# Mutational analysis of a minibinder against an SbtR-like protein

The target was the transcriptional regulator SbtR-like C-terminal domain-containing protein from an unclassified *Actinoplanes*.

Target sequence: MAVGTIFRHFPTKADLLTAIMKRLQANLITAAEELSGPDGLHRYFDIILQEAAEKRSVAALVELQLPEAVGQLRQTVGSLLKQAQDAGTVSRTIELPEVMALLVSLCQGALTGGWDEQLRKRTLNIVIAGLKP

Starting minibinder sequence: SRVKEMMVLQIDIFLEGLEVLMENKVSKKSTKKVMLQLIDEFRGKMKKVGGKKAGKKVKKFFKKFLKKYLKLDEKKQKKMMKKLRKFQKKIAQ

Folding the sequences together gives this model.
């Protein structure tokens, strides 16, 4: 183990928050192996929304509007959005900032409103339907 | 309450941060430096939901925890983190 290299991994708050979000996101992605394909964006939103409602760490990172955590979510959402657009399930006129705003808003609403599973899924279905061509 | 909910969220992030730093074997000095930055962020966010006094109280709470935490060996650090998680569950109901 290289002692000096380990001690330089987290010199700033930003580095730490990025690592925290990557750790949480990796656990979610490992559990959801079906994310690739035309409905991967919908599945990712469902997983993130459920985790935000059940495990406050994801909701905390999103609600605190910590730029590093949002950046990690943005990378994943951007990839899934492109896949959905290439497959024709999401309109090509939809841009990443709009999708990110919707994800963050849904997470905040689910947490603060105490949404149960049925409400979360119905609300998400409405949002996803709005993205169709 | 919004203050109580924010405190629960901040404890989650605080503990995740300590876990990451422990897993990567980050030095005591580096841990203190980065965690104090995070705690100051927590103070600012708490001020927005509960006012200046709430922000100062949460900053003092986490700084006091961090000071005690850094004096302990890893086994006792894990025990202290478990106690904070129990406290969090108690305030979250």
């Amino acid at each position: 183990m290289a002692v000096g290299t380990i001690f330089r991994h987290f010199p700033t708050k930003a580095d730490l928050l990025t690592a925290i979000m990557k750790r949480l996101q990796a656990n979610l992605i490992t559990a959801a192996e079906e994310l690739s394909g035309p409905d991967g964006l919908h599945r990712y939103f469902d997983i993130i929304l459920q985790e935000a409602a059940e495990k406050r760490s994801v909701a905390a990172l999103v609600e605190l509007q910590l730029p590093e955590a949002v950046g990690q979510l943005r990378q994943t959402v951007g990839s899934l959005l492109k896949q959905a657009q290439d497959a024709g399930t999401v309109s090509r006129t939809i841009e990443l900032p709009e999708v990110m705003a919707l994800l963050v808003s849904l997470c905040q609403g689910a947490l603060t409103g105490g949404w149960d599973e049925q409400l979360r899924k119905r609300t998400l279905n409405i949002v996803i339907a709005g993205l169709k061509p | 309450s919004r203050v109580k909910e924010m405190m629960v969220l901040q404890i989650d992030i605080f503990l995740e941060g300590l876990e990451v730093l422990m897993e990567n074997k980050v030095s005591k000095k580096s841990t203190k430096k980065v965690m104090l930055q995070l705690i100051d962020e927590f103070r600012g966010k708490m001020k927005k939901v509960g006012g200046k006094k709430a922000g100062k109280k949460v900053k003092k709470f986490f700084k006091k925890f961090l000071k005690k935490y850094l004096k302990l060996d890893e086994k006792k650090q894990k025990k202290m983190m478990k106690k904070l998680r129990k406290f969090q569950k108690k305030i979250a109901q």

All structures and outcomes here were computed, so each verdict reflects a predicted interface rather than a measured affinity.

## 1. Gly17Glu/Glu23Arg

Introducing Gly17Glu/Glu23Arg into helix 1 of the starting design greatly reduced predicted binding. Binder Gly17 had grazed target Leu16 and Ile20, and binder Glu23 had formed a salt bridge with target Arg23. The variant could not be placed reliably, perhaps because it put a carboxylate against hydrophobic side chains and replaced an attractive charge pair with a repulsive one. The starting sequence remained the working design.

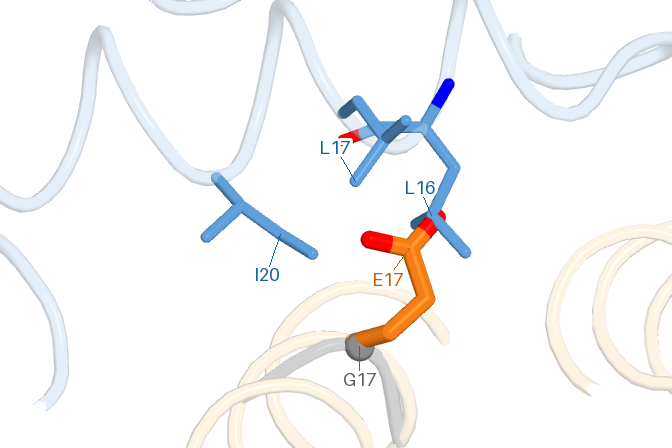
Gly17Glu overlaid on the earlier pose, with the old side chain in gray, the new one in orange, and target Leu16, Leu17 and Ile20 in blue. Dashes in these pictures mark polar contacts in a single prediction; the text goes by what most predictions agree on, which may be fewer bonds.

## 2. Glu16Ala/Asn24Ser

The Glu16Ala/Asn24Ser variant was predicted to bind worse and was discarded. In the working design, Glu16 lay against target Ile20 and paired with target Arg23, while binder Asn24 touched target Phe10. No dependable pose emerged, but alanine cannot form the salt bridge, and both shorter side chains probably offered less packing surface.

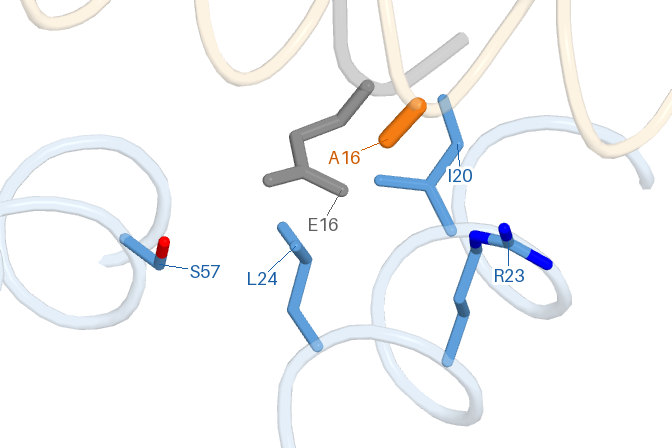
Glu16Ala with target Ile20, Arg23, Leu24 and Ser57.

## 3. Ile13Thr/Lys25Gly

With Ile13Thr/Lys25Gly, predicted binding was essentially unchanged, and the working design was retained. Binder residue 13 exchanged target Ala60 and Leu61 for Val58, and binder Val34 gained a contact with target Phe10. Loop residue 25 had no stable partner in either form. Threonine, branched like isoleucine, may have preserved enough packing.

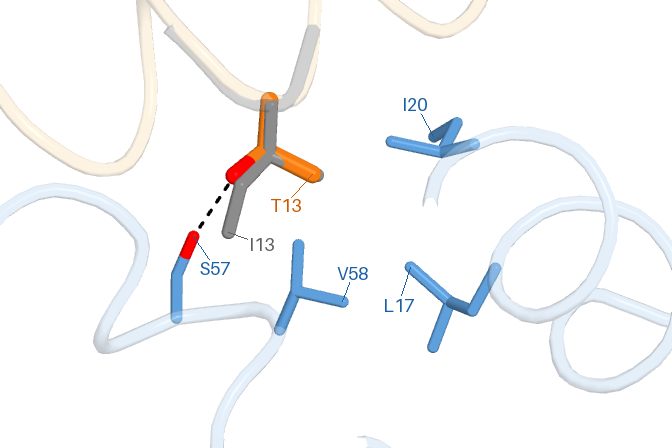
Ile13Thr, with the old binder overlaid on the new pose, beside target Leu17, Ile20, Ser57 and Val58.

## 4. Lys25Phe/Val26Leu/Gln37Glu

Predicted affinity decreased with Lys25Phe/Val26Leu/Gln37Glu. Val26 in the binder's loop had rested on target Phe10, and Gln37 in helix 2 had hydrogen-bonded to the backbone of target Lys13. Glutamate lacks glutamine's amide donor and might have lost that bond, although the uncertain pose left the loop mutations equally plausible causes.

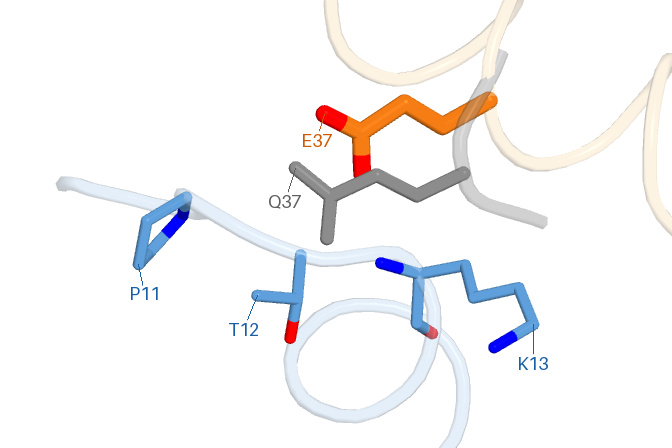
Gln37Glu with target Pro11, Thr12 and Lys13.

## 5. Leu9Met/Ile13Phe/Asn24Leu

The modelled interface deteriorated with Leu9Met/Ile13Phe/Asn24Leu. Binder Met9 kept target Ala60 and added Glu63, while binder Phe13 left target Ala60 and Leu61 for Leu17, Ile20, Leu64 and Leu66. Binder Leu24 reached target Val3 and Phe7 instead of Phe10, which also lost its contacts with binder Val20 and Val26. The new packing apparently did not compensate for what it displaced.

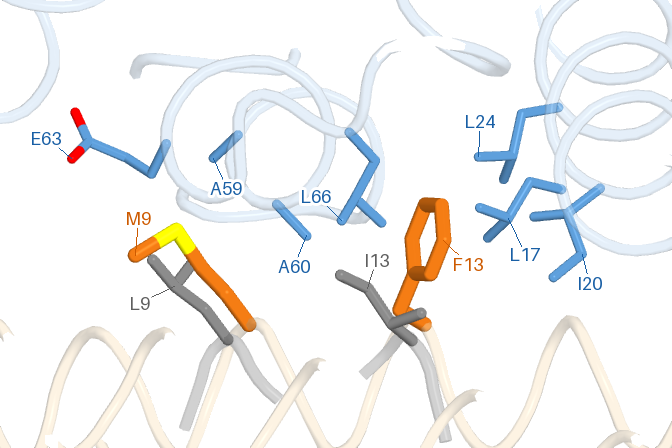
Ile13Phe and Leu9Met with target Leu17, Ile20, Ala60, Glu63 and Leu66.

## 6. Leu9Val/Leu21Ala/Lys25Glu

Leu9Val/Leu21Ala/Lys25Glu reduced predicted binding and gave no well-defined complex. Binder Leu9 had covered target Ala60, and binder Leu21 had met target Phe10 and Leu16. Shortening both leucines probably removed hydrophobic packing at two points along helix 1.

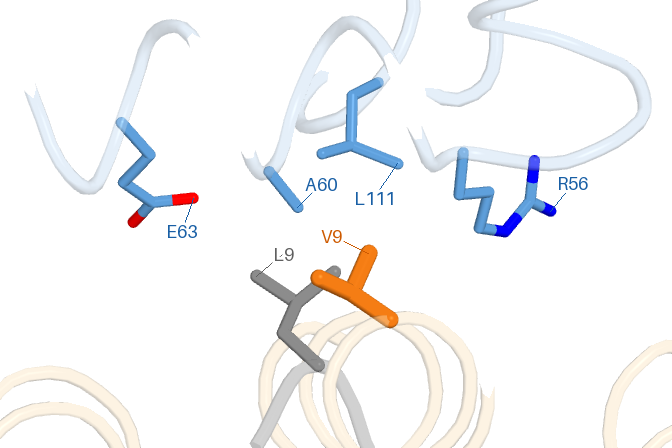
Leu9Val with target Arg56, Ala60, Glu63 and Leu111.

## 7. Asp12Thr/Ser30Pro/Gln37Tyr

The Asp12Thr/Ser30Pro/Gln37Tyr variant was predicted to bind better and became the working design. Thr12 packed against target Arg56, which aspartate had only brushed, and Pro30 reached target Phe10 from a previously unengaged position. Tyr37 stayed against target Lys13 without the backbone hydrogen bond, its ring plausibly suiting the lysine's aliphatic stem.

The pose also shifted: binder Asn24 gained target Phe7, binder Val20 and Leu21 lost target Phe10, and Val20 also lost target Leu16. The benefit could not be assigned to any one mutation.

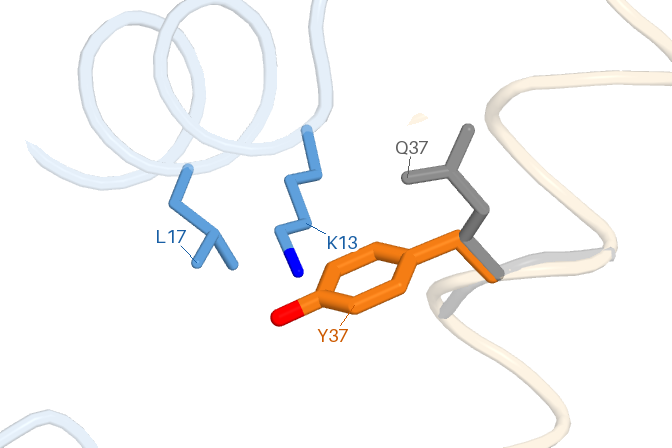
Gln37Tyr, with the old binder overlaid on the new pose, beside target Lys13 and Leu17.

## 8. Tyr37Phe/Arg85Met

Relative to the new working design, Tyr37Phe/Arg85Met sharply decreased predicted affinity. Binder Phe37 still lay against target Lys13, and residue 85 in the binder's helix 4 made no lasting target contact before or after. The contacts did not explain the result, and loss of the tyrosine hydroxyl could not be separated from loss of the arginine.

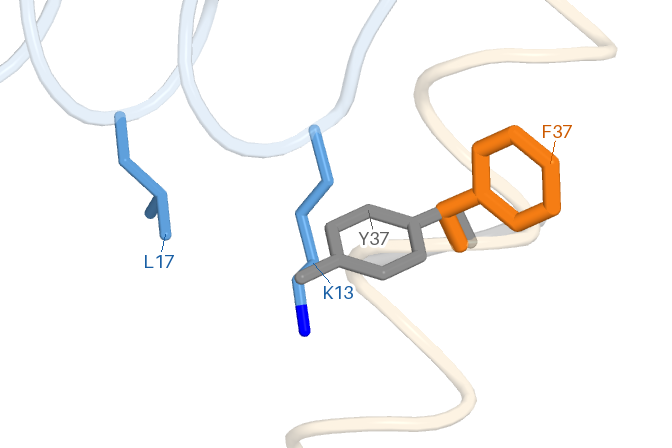
Tyr37Phe with target Lys13 and Leu17.

## 9. Glu5Asp/Ile13Arg/Glu19Arg

Predicted binding was greatly reduced by Glu5Asp/Ile13Arg/Glu19Arg. Binder Glu5 and Glu19 had contacted target Lys55 and Arg23, respectively, and binder Ile13 had sat against target Ile20 and Ala60. The complex was too uncertain to inspect, but one new arginine probably faced a nonpolar surface and the other a like charge.

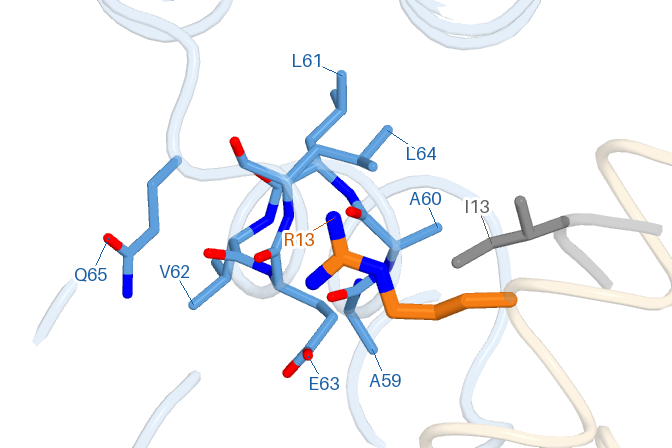
Ile13Arg overlaid on the earlier pose, with target residues Ala59 through Gln65.

## 10. Leu9Phe/Thr12Asp/Pro30Glu

With Leu9Phe/Thr12Asp/Pro30Glu, the modelled interface deteriorated severely, leaving no credible pose. Binder Leu9 had fitted against target Ala59, Ala60 and Glu63, where a rigid ring may have been too bulky. The other mutations replaced the residues that had packed against target Arg56 and Phe10, and could also have contributed.

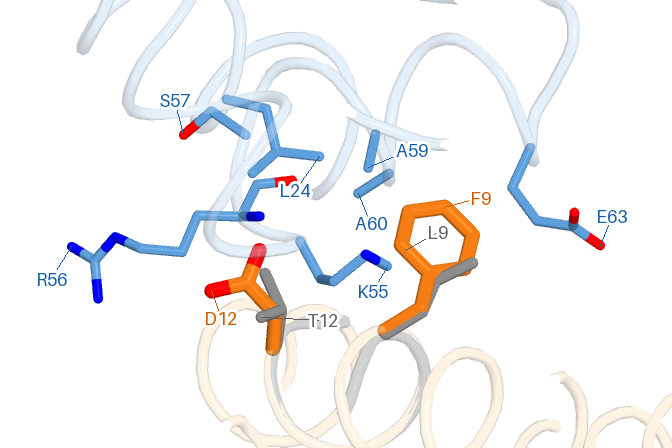
Leu9Phe and Thr12Asp overlaid on the earlier pose, with target Arg56, Ser57, Ala59, Ala60 and Glu63.

## 11. Tyr37Trp/Lys45Asn

The helix 2 variant Tyr37Trp/Lys45Asn was predicted to bind far worse, and its placement was unresolved. Asparagine could not maintain the salt bridge from binder Lys45 to target Glu63, and tryptophan may have fitted less well than tyrosine against target Lys13.

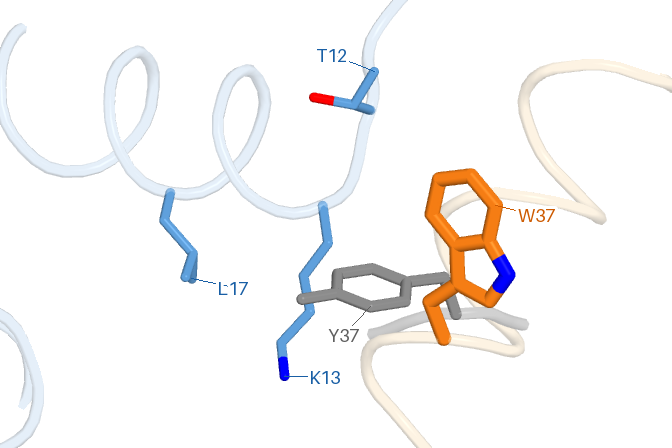
Tyr37Trp with target Thr12, Lys13 and Leu17.

## 12. Glu5Leu/Lys29Glu/Pro30Gln

Glu5Leu/Lys29Glu/Pro30Gln caused a large decrease in predicted affinity. Leu5 kept target Lys55 and added target Leu111, Gln30 kept target Phe10, and binder residue 29 remained unengaged. Elsewhere, binder Val20 lost target Arg23 and binder Asn24 lost target Phe7. Helix 1 may have been seated less well, although these changes hardly accounted for so large an effect.

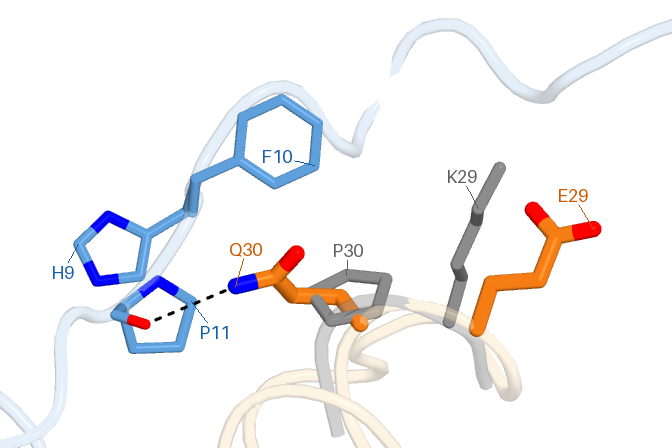
Pro30Gln and Lys29Glu with target His9, Phe10 and Pro11.

## 13. Val34Leu/Gln88Tyr

Predicted binding was reduced with Val34Leu/Gln88Tyr. Binder residue 34 moved from target Leu16 to Pro11 and Thr12, and binder residue 88 lost a marginal contact with target Arg56. In the altered pose, binder Glu5 formed a salt bridge with that arginine and binder Val20 regained target Leu16. However, binder Leu9, Ile13 and Asn24 lost target Ala59, Ala60 and Phe7, respectively. The longer leucine may have pushed the binder out of register.

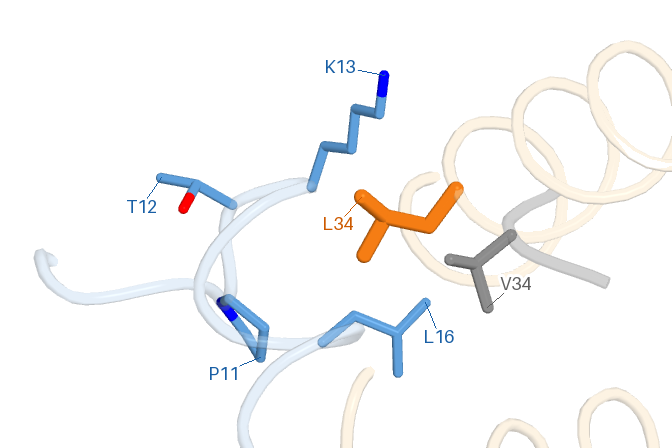
Val34Leu with target Pro11, Thr12, Lys13 and Leu16.

## 14. Glu16Arg/Pro30Lys

The modelled interface deteriorated greatly with Glu16Arg/Pro30Lys. Binder Glu16 had touched target Leu24 and formed a salt bridge with target Arg23, while binder Pro30 had met target Phe10. No reliable pose was obtained. Loss of the salt bridge would fit both this result and the Glu16Ala variant, with repulsion a possible further penalty here.

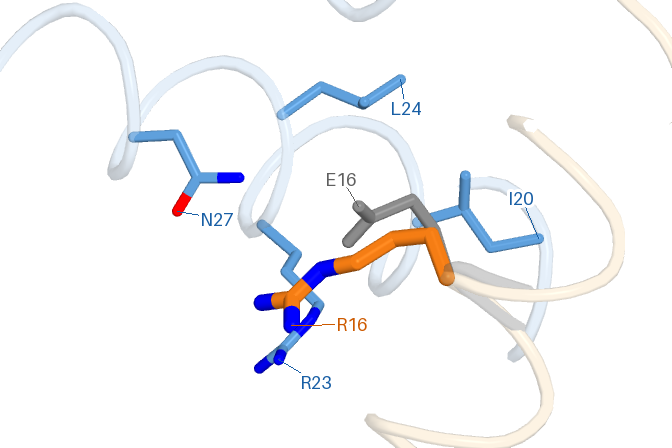
Glu16Arg overlaid on the earlier pose, with target Ile20, Arg23, Leu24 and Asn27.

## 15. Thr12Glu/Glu41Tyr

Predicted affinity increased with Thr12Glu/Glu41Tyr, and both mutations were carried forward. Binder Glu41 had lacked a stable partner in the working design. Tyr41 hydrogen-bonded to the backbone of target Leu64 and Gln65 and packed against target Leu64, Leu66 and Pro67. Binder Glu12 kept target Arg56 and added Ser57.

Binder Met6 and Gln10 also gained target Leu64, and binder Ile13 gained target Leu66. Tyrosine's ring and hydroxyl appeared well suited to a site offering nonpolar side chains and accessible backbone, although its effect was not isolated from that of Glu12.

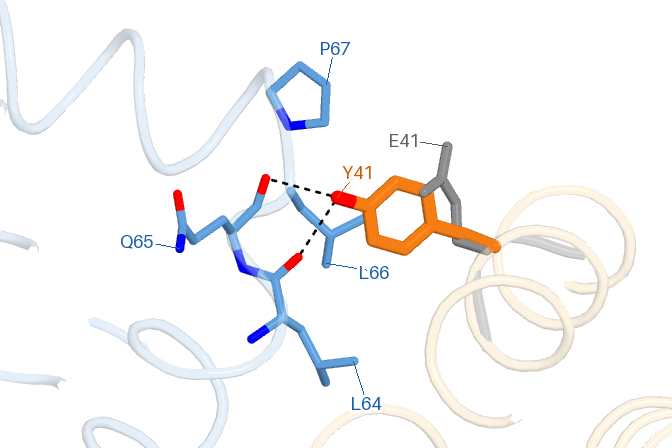
Glu41Tyr, with the old binder overlaid on the new pose, beside target Leu64, Gln65, Leu66 and Pro67.

## 16. Met6Leu/Phe42Tyr

Compared with the updated working design, Met6Leu/Phe42Tyr was predicted to bind much worse. Both original residues had pressed against target Leu64, and the variant had no trustworthy pose. Although both mutations were conservative, this cluster may have had little room for a branched side chain or an added hydroxyl.

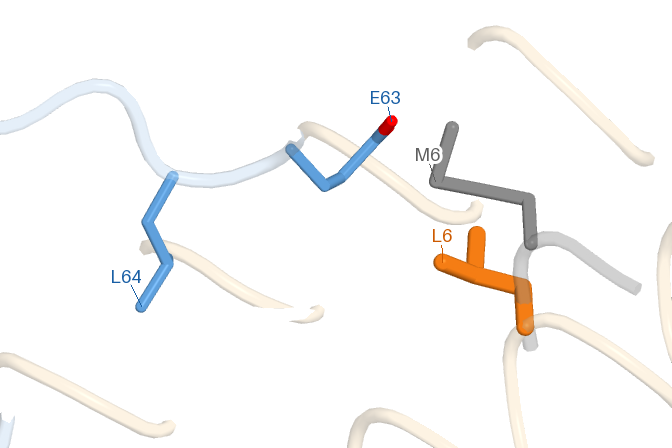
Met6Leu with target Glu63 and Leu64.

## 17. Leu21Phe/Lys25Glu/Leu38Ile

Leu21Phe/Lys25Glu/Leu38Ile strongly reduced predicted binding and left the binder's position uncertain. Binder Leu21 had contacted target Leu16, and binder Leu38 had spanned target Leu17 and Leu66. Both replacements were hydrophobic, suggesting that shape mattered, although the charge reversal at the noncontacting Lys25 could not be excluded.

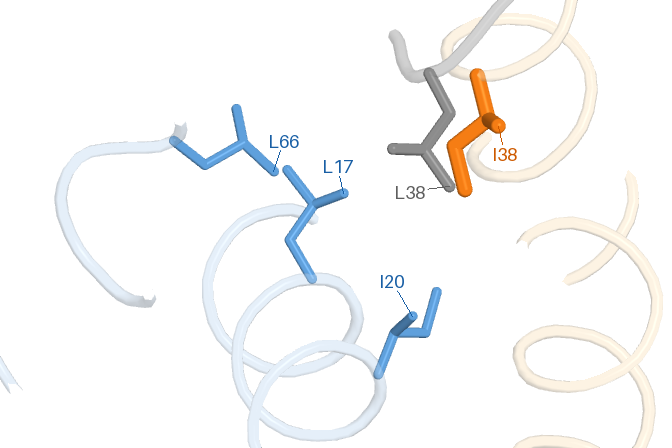
Leu38Ile with target Leu17, Ile20 and Leu66.

## 18. Leu9Met/Pro30Ala/Tyr37Glu

With Leu9Met/Pro30Ala/Tyr37Glu, predicted affinity decreased steeply. Met9 retained target Ala59 but lost Ala60 and Glu63, and binder residue 30 lost its faint contact with target Leu16. Binder Glu37 formed a backbone hydrogen bond to target Lys13 in place of tyrosine's packing against Lys13 and Leu17.

The binder moved, gaining contacts around target Phe10 and Leu16, while its Met6 and Gln10 lost target Leu64 and its Ile13 lost target Leu24. The gains apparently did not offset the lost packing.

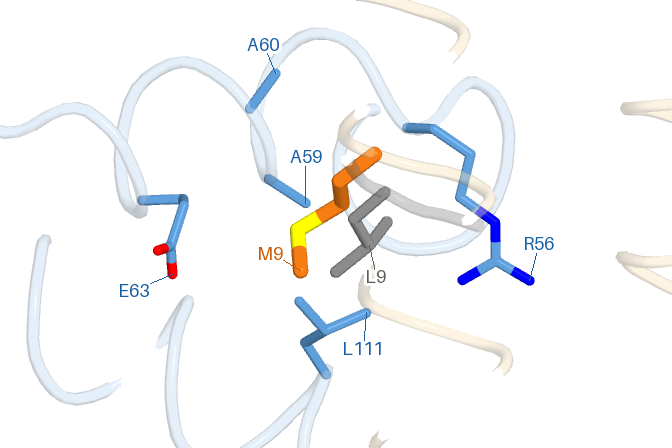
Leu9Met with target Arg56, Ala59, Ala60, Glu63 and Leu111.

## Final design and target preferences

Variant 15 was the best design and was predicted to bind far better than the start, with a confidently modelled interface. Its net mutations were Asp12Glu/Ser30Pro/Gln37Tyr/Glu41Tyr.

Final sequence: SRVKEMMVLQIEIFLEGLEVLMENKVSKKPTKKVMLYLIDYFRGKMKKVGGKKAGKKVKKFFKKFLKKYLKLDEKKQKKMMKKLRKFQKKIAQ

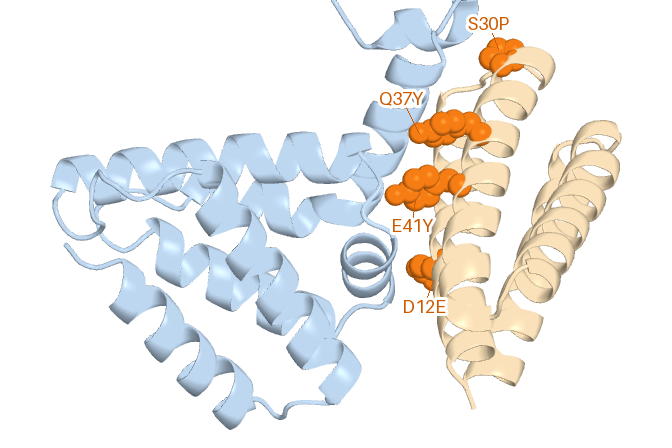
The final complex, with the target in pale blue, the binder in pale orange and side chains differing from the start as orange spheres.

The predictions favored two binder helices covering the target's hydrophobic surface from Leu16, Leu17 and Ile20 across to Ala60, Leu64 and Leu66. On the binder, Leu9, Ile13, Val20, Leu21, Val34 and Leu38 supplied aliphatic packing, while Met6, Tyr41 and Phe42 gathered around target Leu64. The favored design had tyrosine at position 41, bonding to the target backbone, and at position 37, covering target Lys13 and Leu17. Its glutamates at positions 16 and 23 paired with target Arg23, and its Glu12 lay against target Arg56 and Ser57.

Because every variant combined mutations, preferences at single positions remained inferences. The predictions disfavored variants that placed positive charge opposite target Arg23, introduced charge at binder positions 13 or 17, or replaced binder Pro30 or Tyr37. They also generally disfavored resizing or reshaping the hydrophobic contact residues, although threonine was tolerated at position 13 in the starting design. Overall, they favored preserving the fitted nonpolar surface and its flanking salt bridges while extending contact to the target's Leu64–Pro67 segment.